# Side-chain swaps in a minibinder against a rice histidine kinase

Our target is the response regulatory domain of probable histidine kinase 2 from Oryza sativa subsp. indica. The surface the binder covers is largely a helical stretch, with nonpolar side chains beside basic ones, bordered by loops.

Here is the target: HVLLVEDTLVLQTIQRKMLNQLGAIVELAGDGAKAVDMFRDAIERASVSEEHSVPLPYDVIFMDCQMPRMDGYEATRRIREEESRYGIRTPIIALTAHSMEDDLQKAIDVGMDLHMTKPIERRRIVEAVHGVC

And here is the starting minibinder, 78 residues long: SNVILEVELGNARVTVDDRDVLRIIERVGGRTIRYRFEIPDPEFAEAAKEFVREGREKRDERLFMRHLQIMIVYLKEQ

The predicted pose of the binder on its target:
Amino acid sequence: HVLLVEDTLVLQTIQRKMLNQLGAIVELAGDGAKAVDMFRDAIERASVSEEHSVPLPYDVIFMDCQMPRMDGYEATRRIREEESRYGIRTPIIALTAHSMEDDLQKAIDVGMDLHMTKPIERRRIVEAVHGVC
Amino acid sequence: SNVILEVELGNARVTVDDRDVLRIIERVGGRTIRYRFEIPDPEFAEAAKEFVREGREKRDERLFMRHLQIMIVYLKEQ
Repeated sequence: HVLLVEDTLVLQTIQRKMLNQLGAIVELAGDGAKAVDMFRDAIERASVSEEHSVPLPYDVIFMDCQMPRMDGYEATRRIREEESRYGIRTPIIALTAHSMEDDLQKAIDVGMDLHMTKPIERRRIVEAVHGVC
Repeated sequence: SNVILEVELGNARVTVDDRDVLRIIERVGGRTIRYRFEIPDPEFAEAAKEFVREGREKRDERLFMRHLQIMIVYLKEQ
């Protein structure tokens, strides 16, 4: 299960199709606020289990960093806040337009696990997932 | 076939016609590069139309050109 967070429709379509071709089941959030809402709902469902620990609601999140209103950094911060209540940490891969030092530091500060620059390639997706999972 | 959406931004002109054919003209150095892509996937055809609309409305040249290159690479692989 993959959560893909991307506000640009053409990129959503390309990235979802690439992930599907790699065998992923993709849920899509069109903005940061939607991503936080979806994650909160998913972790709450996972938490009703009577298991010792809450299972991860998603195996990995691909988070676009530059989005209007709520960007990927703020969305990540809010997701990490939700996770702290359950003692889990979902792998989050940042999708960035440019790999500047400022972007990397900001991604680290909010709790992202890895970053990738666009344009997205199948090989890069496979490498990133293996790197965080 | 009739052009239904058109944008000229950066060094490119992009059109979509009523048969979902995407045409791209890029000017690179003294050269003109022309692409023509038929888009049989209706989902991507709609995404391509939205890409053109967003380019017209936002006029963000850098973002437009970057997303355009991503689309070209993807479409060539199809």

The binder's first helix lies against target L9, V10, T13 and I14, and its second reaches from that patch toward target A97, P119 and R122. All the structures and effects we discuss come from computation, not from experiment. Each candidate is made from the best design so far, the working design, and compared with it.

## A to Y at position 47

Binding-wise, the variant with A to Y at position 47 is predicted to be severely impaired. Binder A47, in the first helix, rests against target L9, V10 and T13. With tyrosine, the binder cannot be placed reliably, probably because the ring has no room.

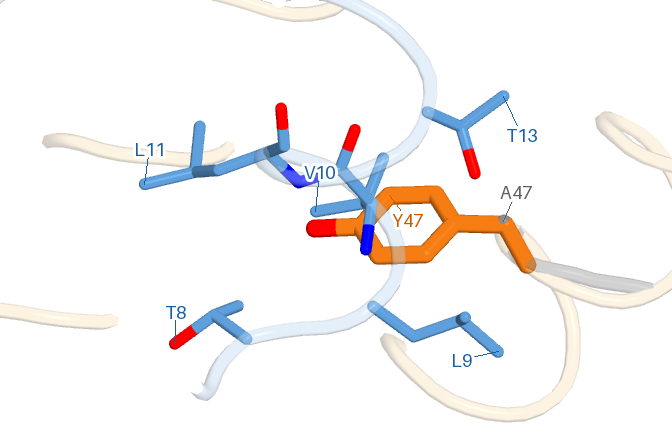
A to Y at position 47, laid onto the earlier pose, with the old side chain gray, the new one orange and target residues, including L9, V10 and T13, blue. Only one of the repeated predictions is pictured each time, with dashes for its possible hydrogen bonds; the discussion ignores those that don't recur across predictions.

## E to Q at position 77

All told, the variant with E to Q at position 77 is expected to bind about as before. This second-helix position loses its salt bridge to target R122, and glutamine finds no lasting partner, so the bridge seems dispensable. We keep glutamate.

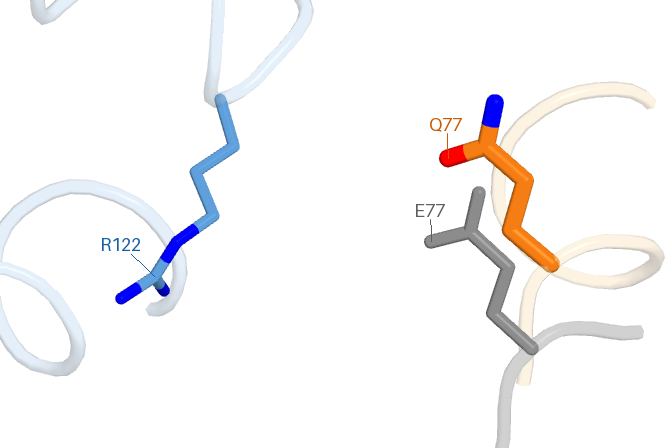
E to Q at position 77, with target R122.

## R to L at position 66

For R to L at position 66, the computed verdict is a roughly equivalent binder. On the second helix, arginine touches target A97, whereas leucine touches target K118. One loop contact apparently stands in for another, and arginine stays.

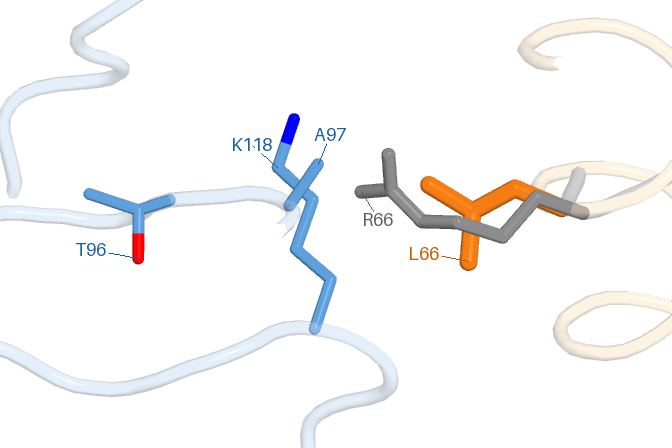
R to L at position 66, with target T96, A97 and K118.

## F to M at position 51 and I to S at position 70

For binding to the target, F to M at position 51 together with I to S at position 70 is predicted to be beneficial. In the first helix, methionine keeps phenylalanine's contact with target V10. In the second, isoleucine leans on target L11 and P119, while serine only grazes those and I14.

The neighbors adjust too. Binder H67 gains a hydrogen bond to target T8 and contact with V10, binder F44 trades target V10 and T13 for K17, and binder A47 leaves target V10. Less bulk may let the helices settle differently, but we cannot credit either swap alone. Both enter the working design.

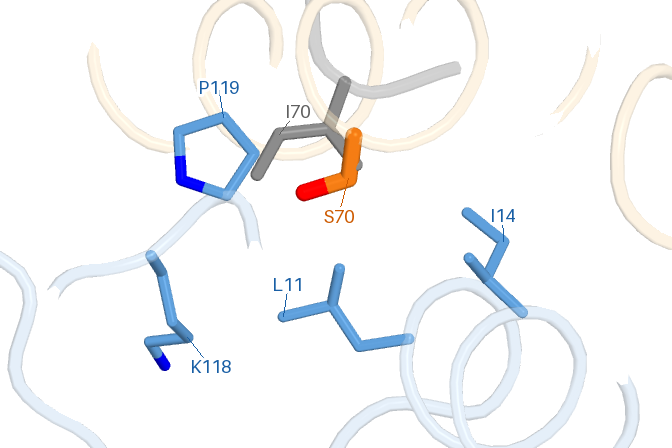
I to S at position 70, with target L11, I14, K118 and P119.

## Y to P at position 74

With Y to P at position 74, modelled target engagement is greatly reduced. Binder Y74, on the second helix, lies across target I14, K17, M18 and Q21 and hydrogen-bonds to Q21. Proline yields no dependable pose. It removes the ring and probably distorts the helix as well.

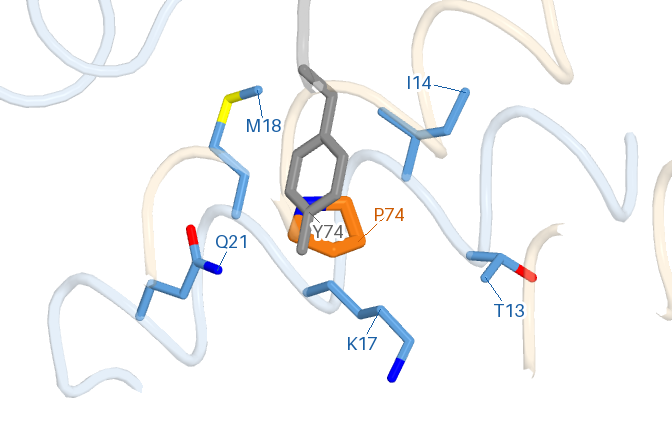
Y to P at position 74, laid onto the earlier pose, with target I14, K17, M18 and Q21.

## Y to Q at position 74

Binding-wise, Y to Q at position 74 leaves the design badly impaired in the prediction, with its placement uncertain. Glutamine suits a helix and can form hydrogen bonds, so what is missing is likely tyrosine's broad surface against the target helix.

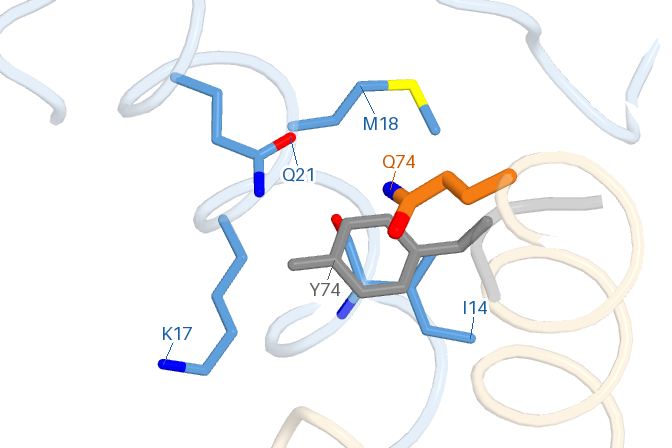
Y to Q at position 74, laid onto the earlier pose, with target I14, K17, M18 and Q21.

## S to H at position 70 and Q to H at position 78

All told, the candidate with S to H at position 70 and Q to H at position 78 is predicted to bind far more weakly. Binder S70 only brushes target L11, I14 and P119, while Q78, at the binder's tail, hydrogen-bonds to target Q21. The histidines give no convincing complex. Crowding at 70 or a lost bond at 78 could be responsible, and we cannot separate them.

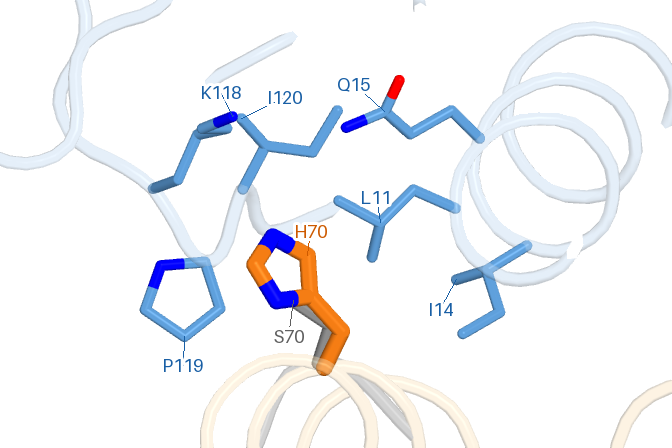
S to H at position 70, with target L11, I14 and P119.

## E to R at position 43

For E to R at position 43, the predicted verdict is a heavily impaired binder. Binder E43, in the first helix, forms salt bridges with target R16 and K17. Arginine leaves the pose unresolved, plausibly because it brings positive charge to a positive patch.

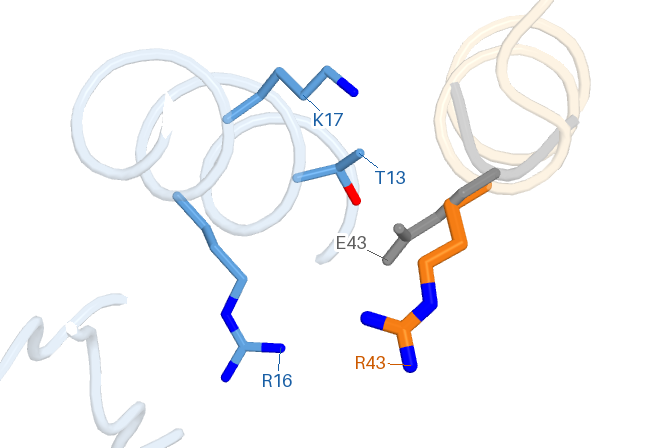
E to R at position 43, with target T13, R16 and K17.

## E to Y at position 43

For binding, E to Y at position 43 is computed to be strongly detrimental. Tyrosine cannot reproduce glutamate's salt bridges to target R16 and K17, but without a trustworthy pose we cannot tell whether that is the cause.

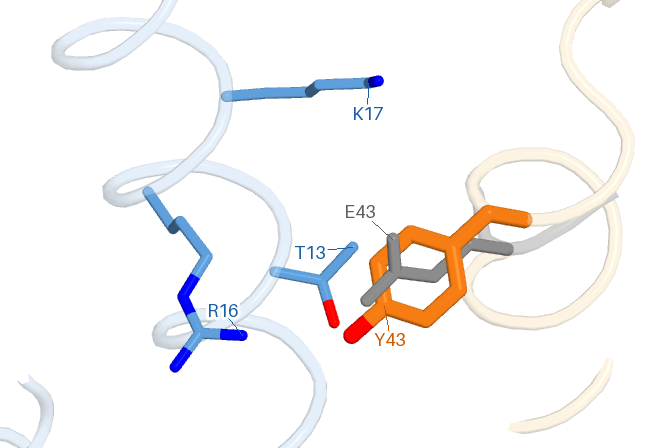
E to Y at position 43, with target T13, R16 and K17.

## E to F at position 77

With E to F at position 77, predicted engagement falls far below that of the working design. Binder E77 now rests against target R122, near the like charge of target E121. Phenylalanine gives no reliable placement. Since glutamine is tolerated in the starting design, this charged edge may prefer a polar, flexible side chain.

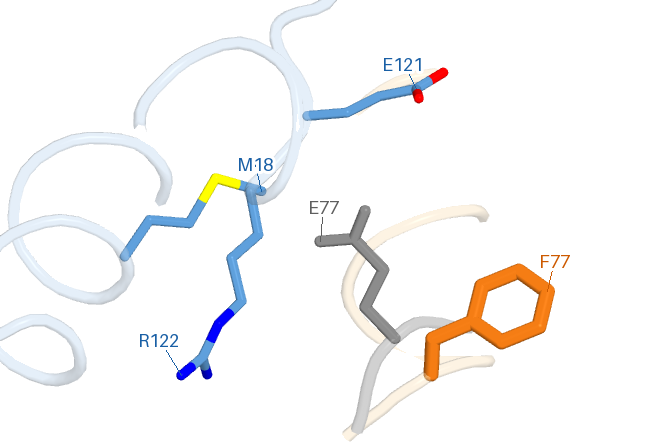
E to F at position 77, with target M18, E121 and R122.

## M to W at position 71

Binding-wise, the variant with M to W at position 71 is expected to be greatly impaired. Binder M71, in the second helix, meets target I14. With tryptophan no clear arrangement emerges, suggesting that a rigid double ring cannot fit where a flexible chain does.

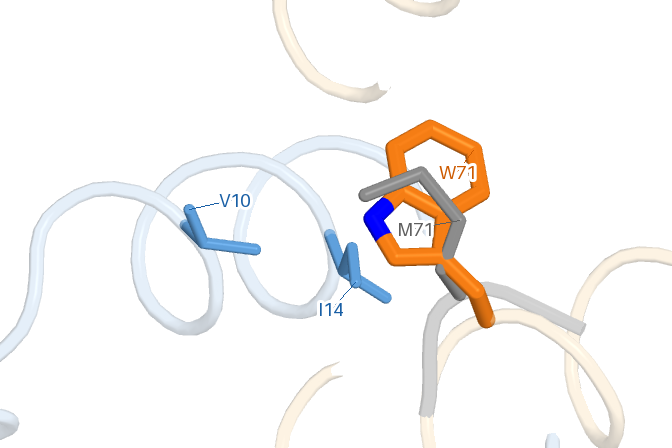
M to W at position 71, with target V10 and I14.

## Y to W at position 74

All told, the variant with Y to W at position 74 is predicted to bind more weakly. Tryptophan still covers target I14, K17, M18 and Q21, but the hydrogen bond to Q21 is gone. The loss is milder than with proline or glutamine, which suggests that both ring and hydroxyl contribute.

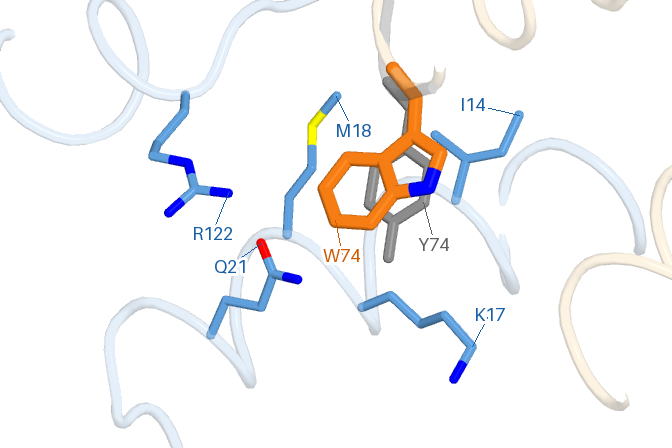
Y to W at position 74, with target I14, K17, M18 and Q21.

## E to W at position 43

For E to W at position 43, the modelled verdict is a roughly equivalent binder. Tryptophan gives up the bridges to target R16 and K17 and merely skims T13. Lost bridges alone therefore cannot account for the tyrosine result here, and the contacts do not explain why the two aromatics differ. Glutamate stays.

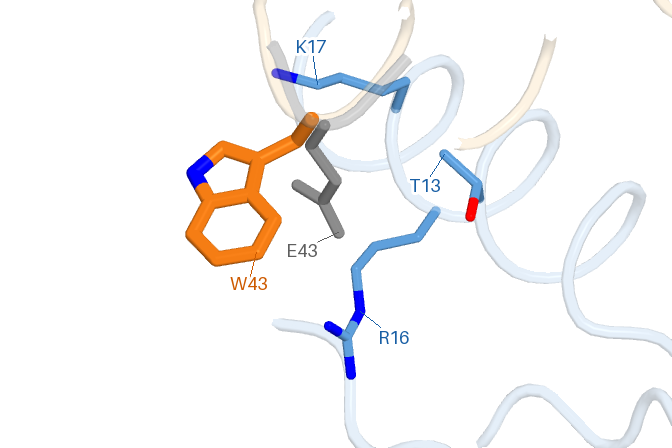
E to W at position 43, with target T13, R16 and K17.

## E to R at position 50

For binding to the target, E to R at position 50 is predicted to be beneficial. At this first-helix position, glutamate touches target V10, while arginine reaches L9 too, although binder F44 loses target K17. No new salt bridge appears, so the gain may come from arginine's longer chain lying along nonpolar residues. We carry this swap forward.

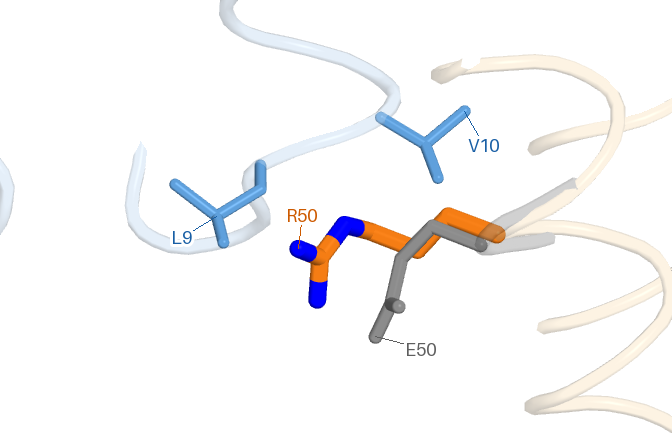
E to R at position 50, with target L9 and V10.

## F to I at position 44

With F to I at position 44, computed target engagement is greatly improved. Isoleucine, on the first helix, keeps phenylalanine's contact with target I14 and adds K17. Elsewhere, binder R66 now meets target L11, and binder E77 meets target E121. The smaller, branched side chain may let both helices seat more snugly. It joins the working design.

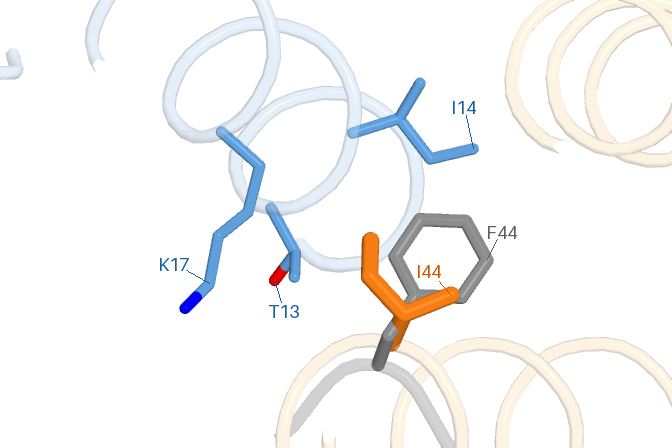
F to I at position 44, with target T13, I14 and K17.

## Y to T at position 74

Binding-wise, the variant with Y to T at position 74 is predicted to be severely impaired. Threonine touches target L11 and I14, giving up K17, M18 and Q21, and the binder shifts. Binder A47 moves from target T13 to L9 and V10, and binder E43 and I44 no longer press against target K17. A new salt bridge from binder R66 to target D7 apparently cannot make up for the ring.

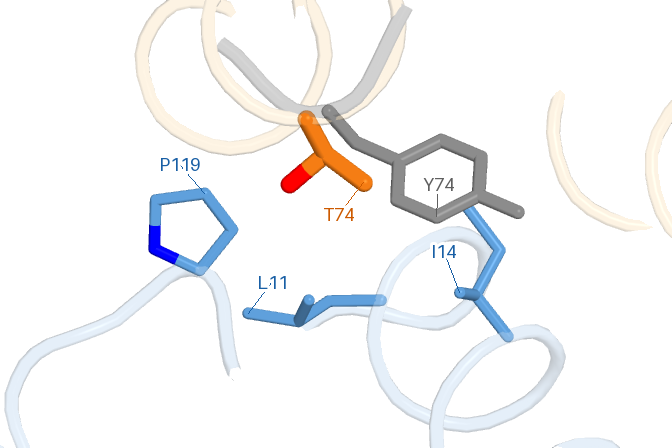
Y to T at position 74, the old binder laid onto the new pose, with target L11, I14 and P119.

## D to L at position 41

All told, the variant with D to L at position 41 is expected to bind far more weakly. Binder D41 forms a salt bridge from a loop to target K17. Leucine has no charge to offer and leaves the pose in doubt, so that pairing probably matters.

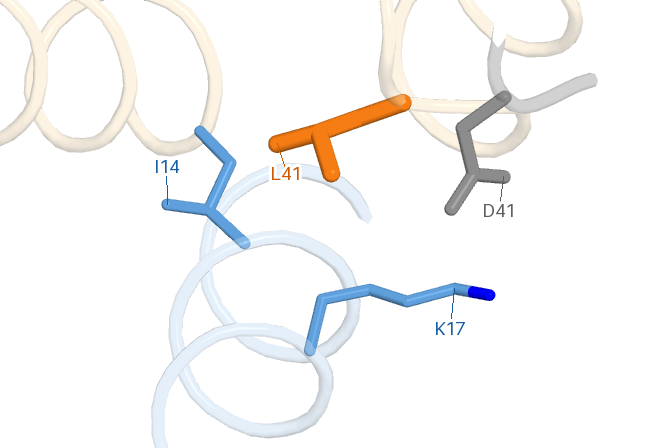
D to L at position 41, laid onto the earlier pose, with target I14 and K17.

## H to L at position 67 and Y to L at position 74

For H to L at position 67 with Y to L at position 74, the predicted verdict is a greatly impaired binder. Binder H67, on the second helix, hydrogen-bonds to target T8 and nestles against T8, V10 and L11, whereas leucine holds no consistent contact. At 74, tyrosine's broad footprint shrinks to a glancing touch on target I14. The binder shifts, its R50 leaving target V10 and its R66 leaving target L11. We cannot apportion the loss, particularly since every single swap at 74 also fares worse.

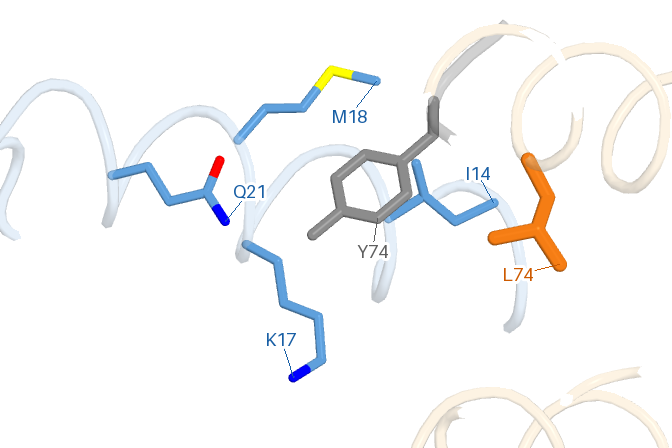
Y to L at position 74, with target I14, K17, M18 and Q21.

## What this target wants from a binder

The best design overall carries F to I at position 44, E to R at position 50, F to M at position 51 and I to S at position 70. It ranks far above the start, and its interface is predicted with confidence.

Here is its sequence: SNVILEVELGNARVTVDDRDVLRIIERVGGRTIRYRFEIPDPEIAEAAKRMVREGREKRDERLFMRHLQSMIVYLKEQ

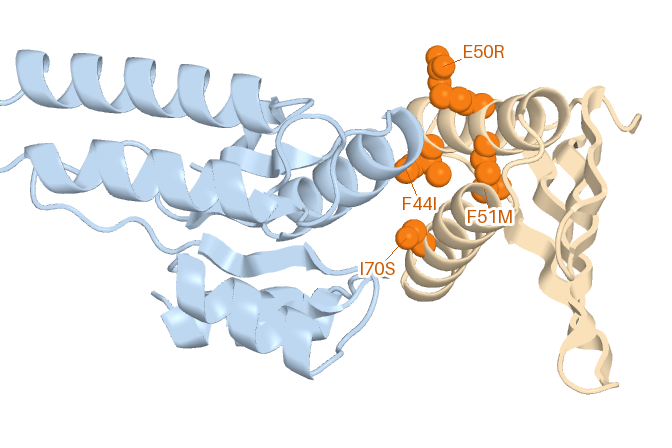
The whole final complex, with the target pale blue, the binder pale orange and side chains that differ from the start as orange spheres.

The predictions favor a close nonpolar fit around target I14: isoleucine at binder position 44, methionine at 71 and tyrosine at 74, which also hydrogen-bonds to target Q21. Along target L9, V10 and T13, they favor a small residue at binder position 47 and arginine's long chain at 50. Methionine at 51 and serine at 70 are supported only as a pair.

Among polar contacts, they favor aspartate at binder position 41, facing target K17, and a polar side chain at 77. Binder H67 and Q78 supply hydrogen bonds to target T8 and Q21, though neither is tested alone. At binder position 43, glutamate and tryptophan do about equally well.

The predictions argue against large rings at binder positions 47, 71 and 77, arginine or tyrosine at 43, leucine at 41, and every replacement tried for the tyrosine at 74.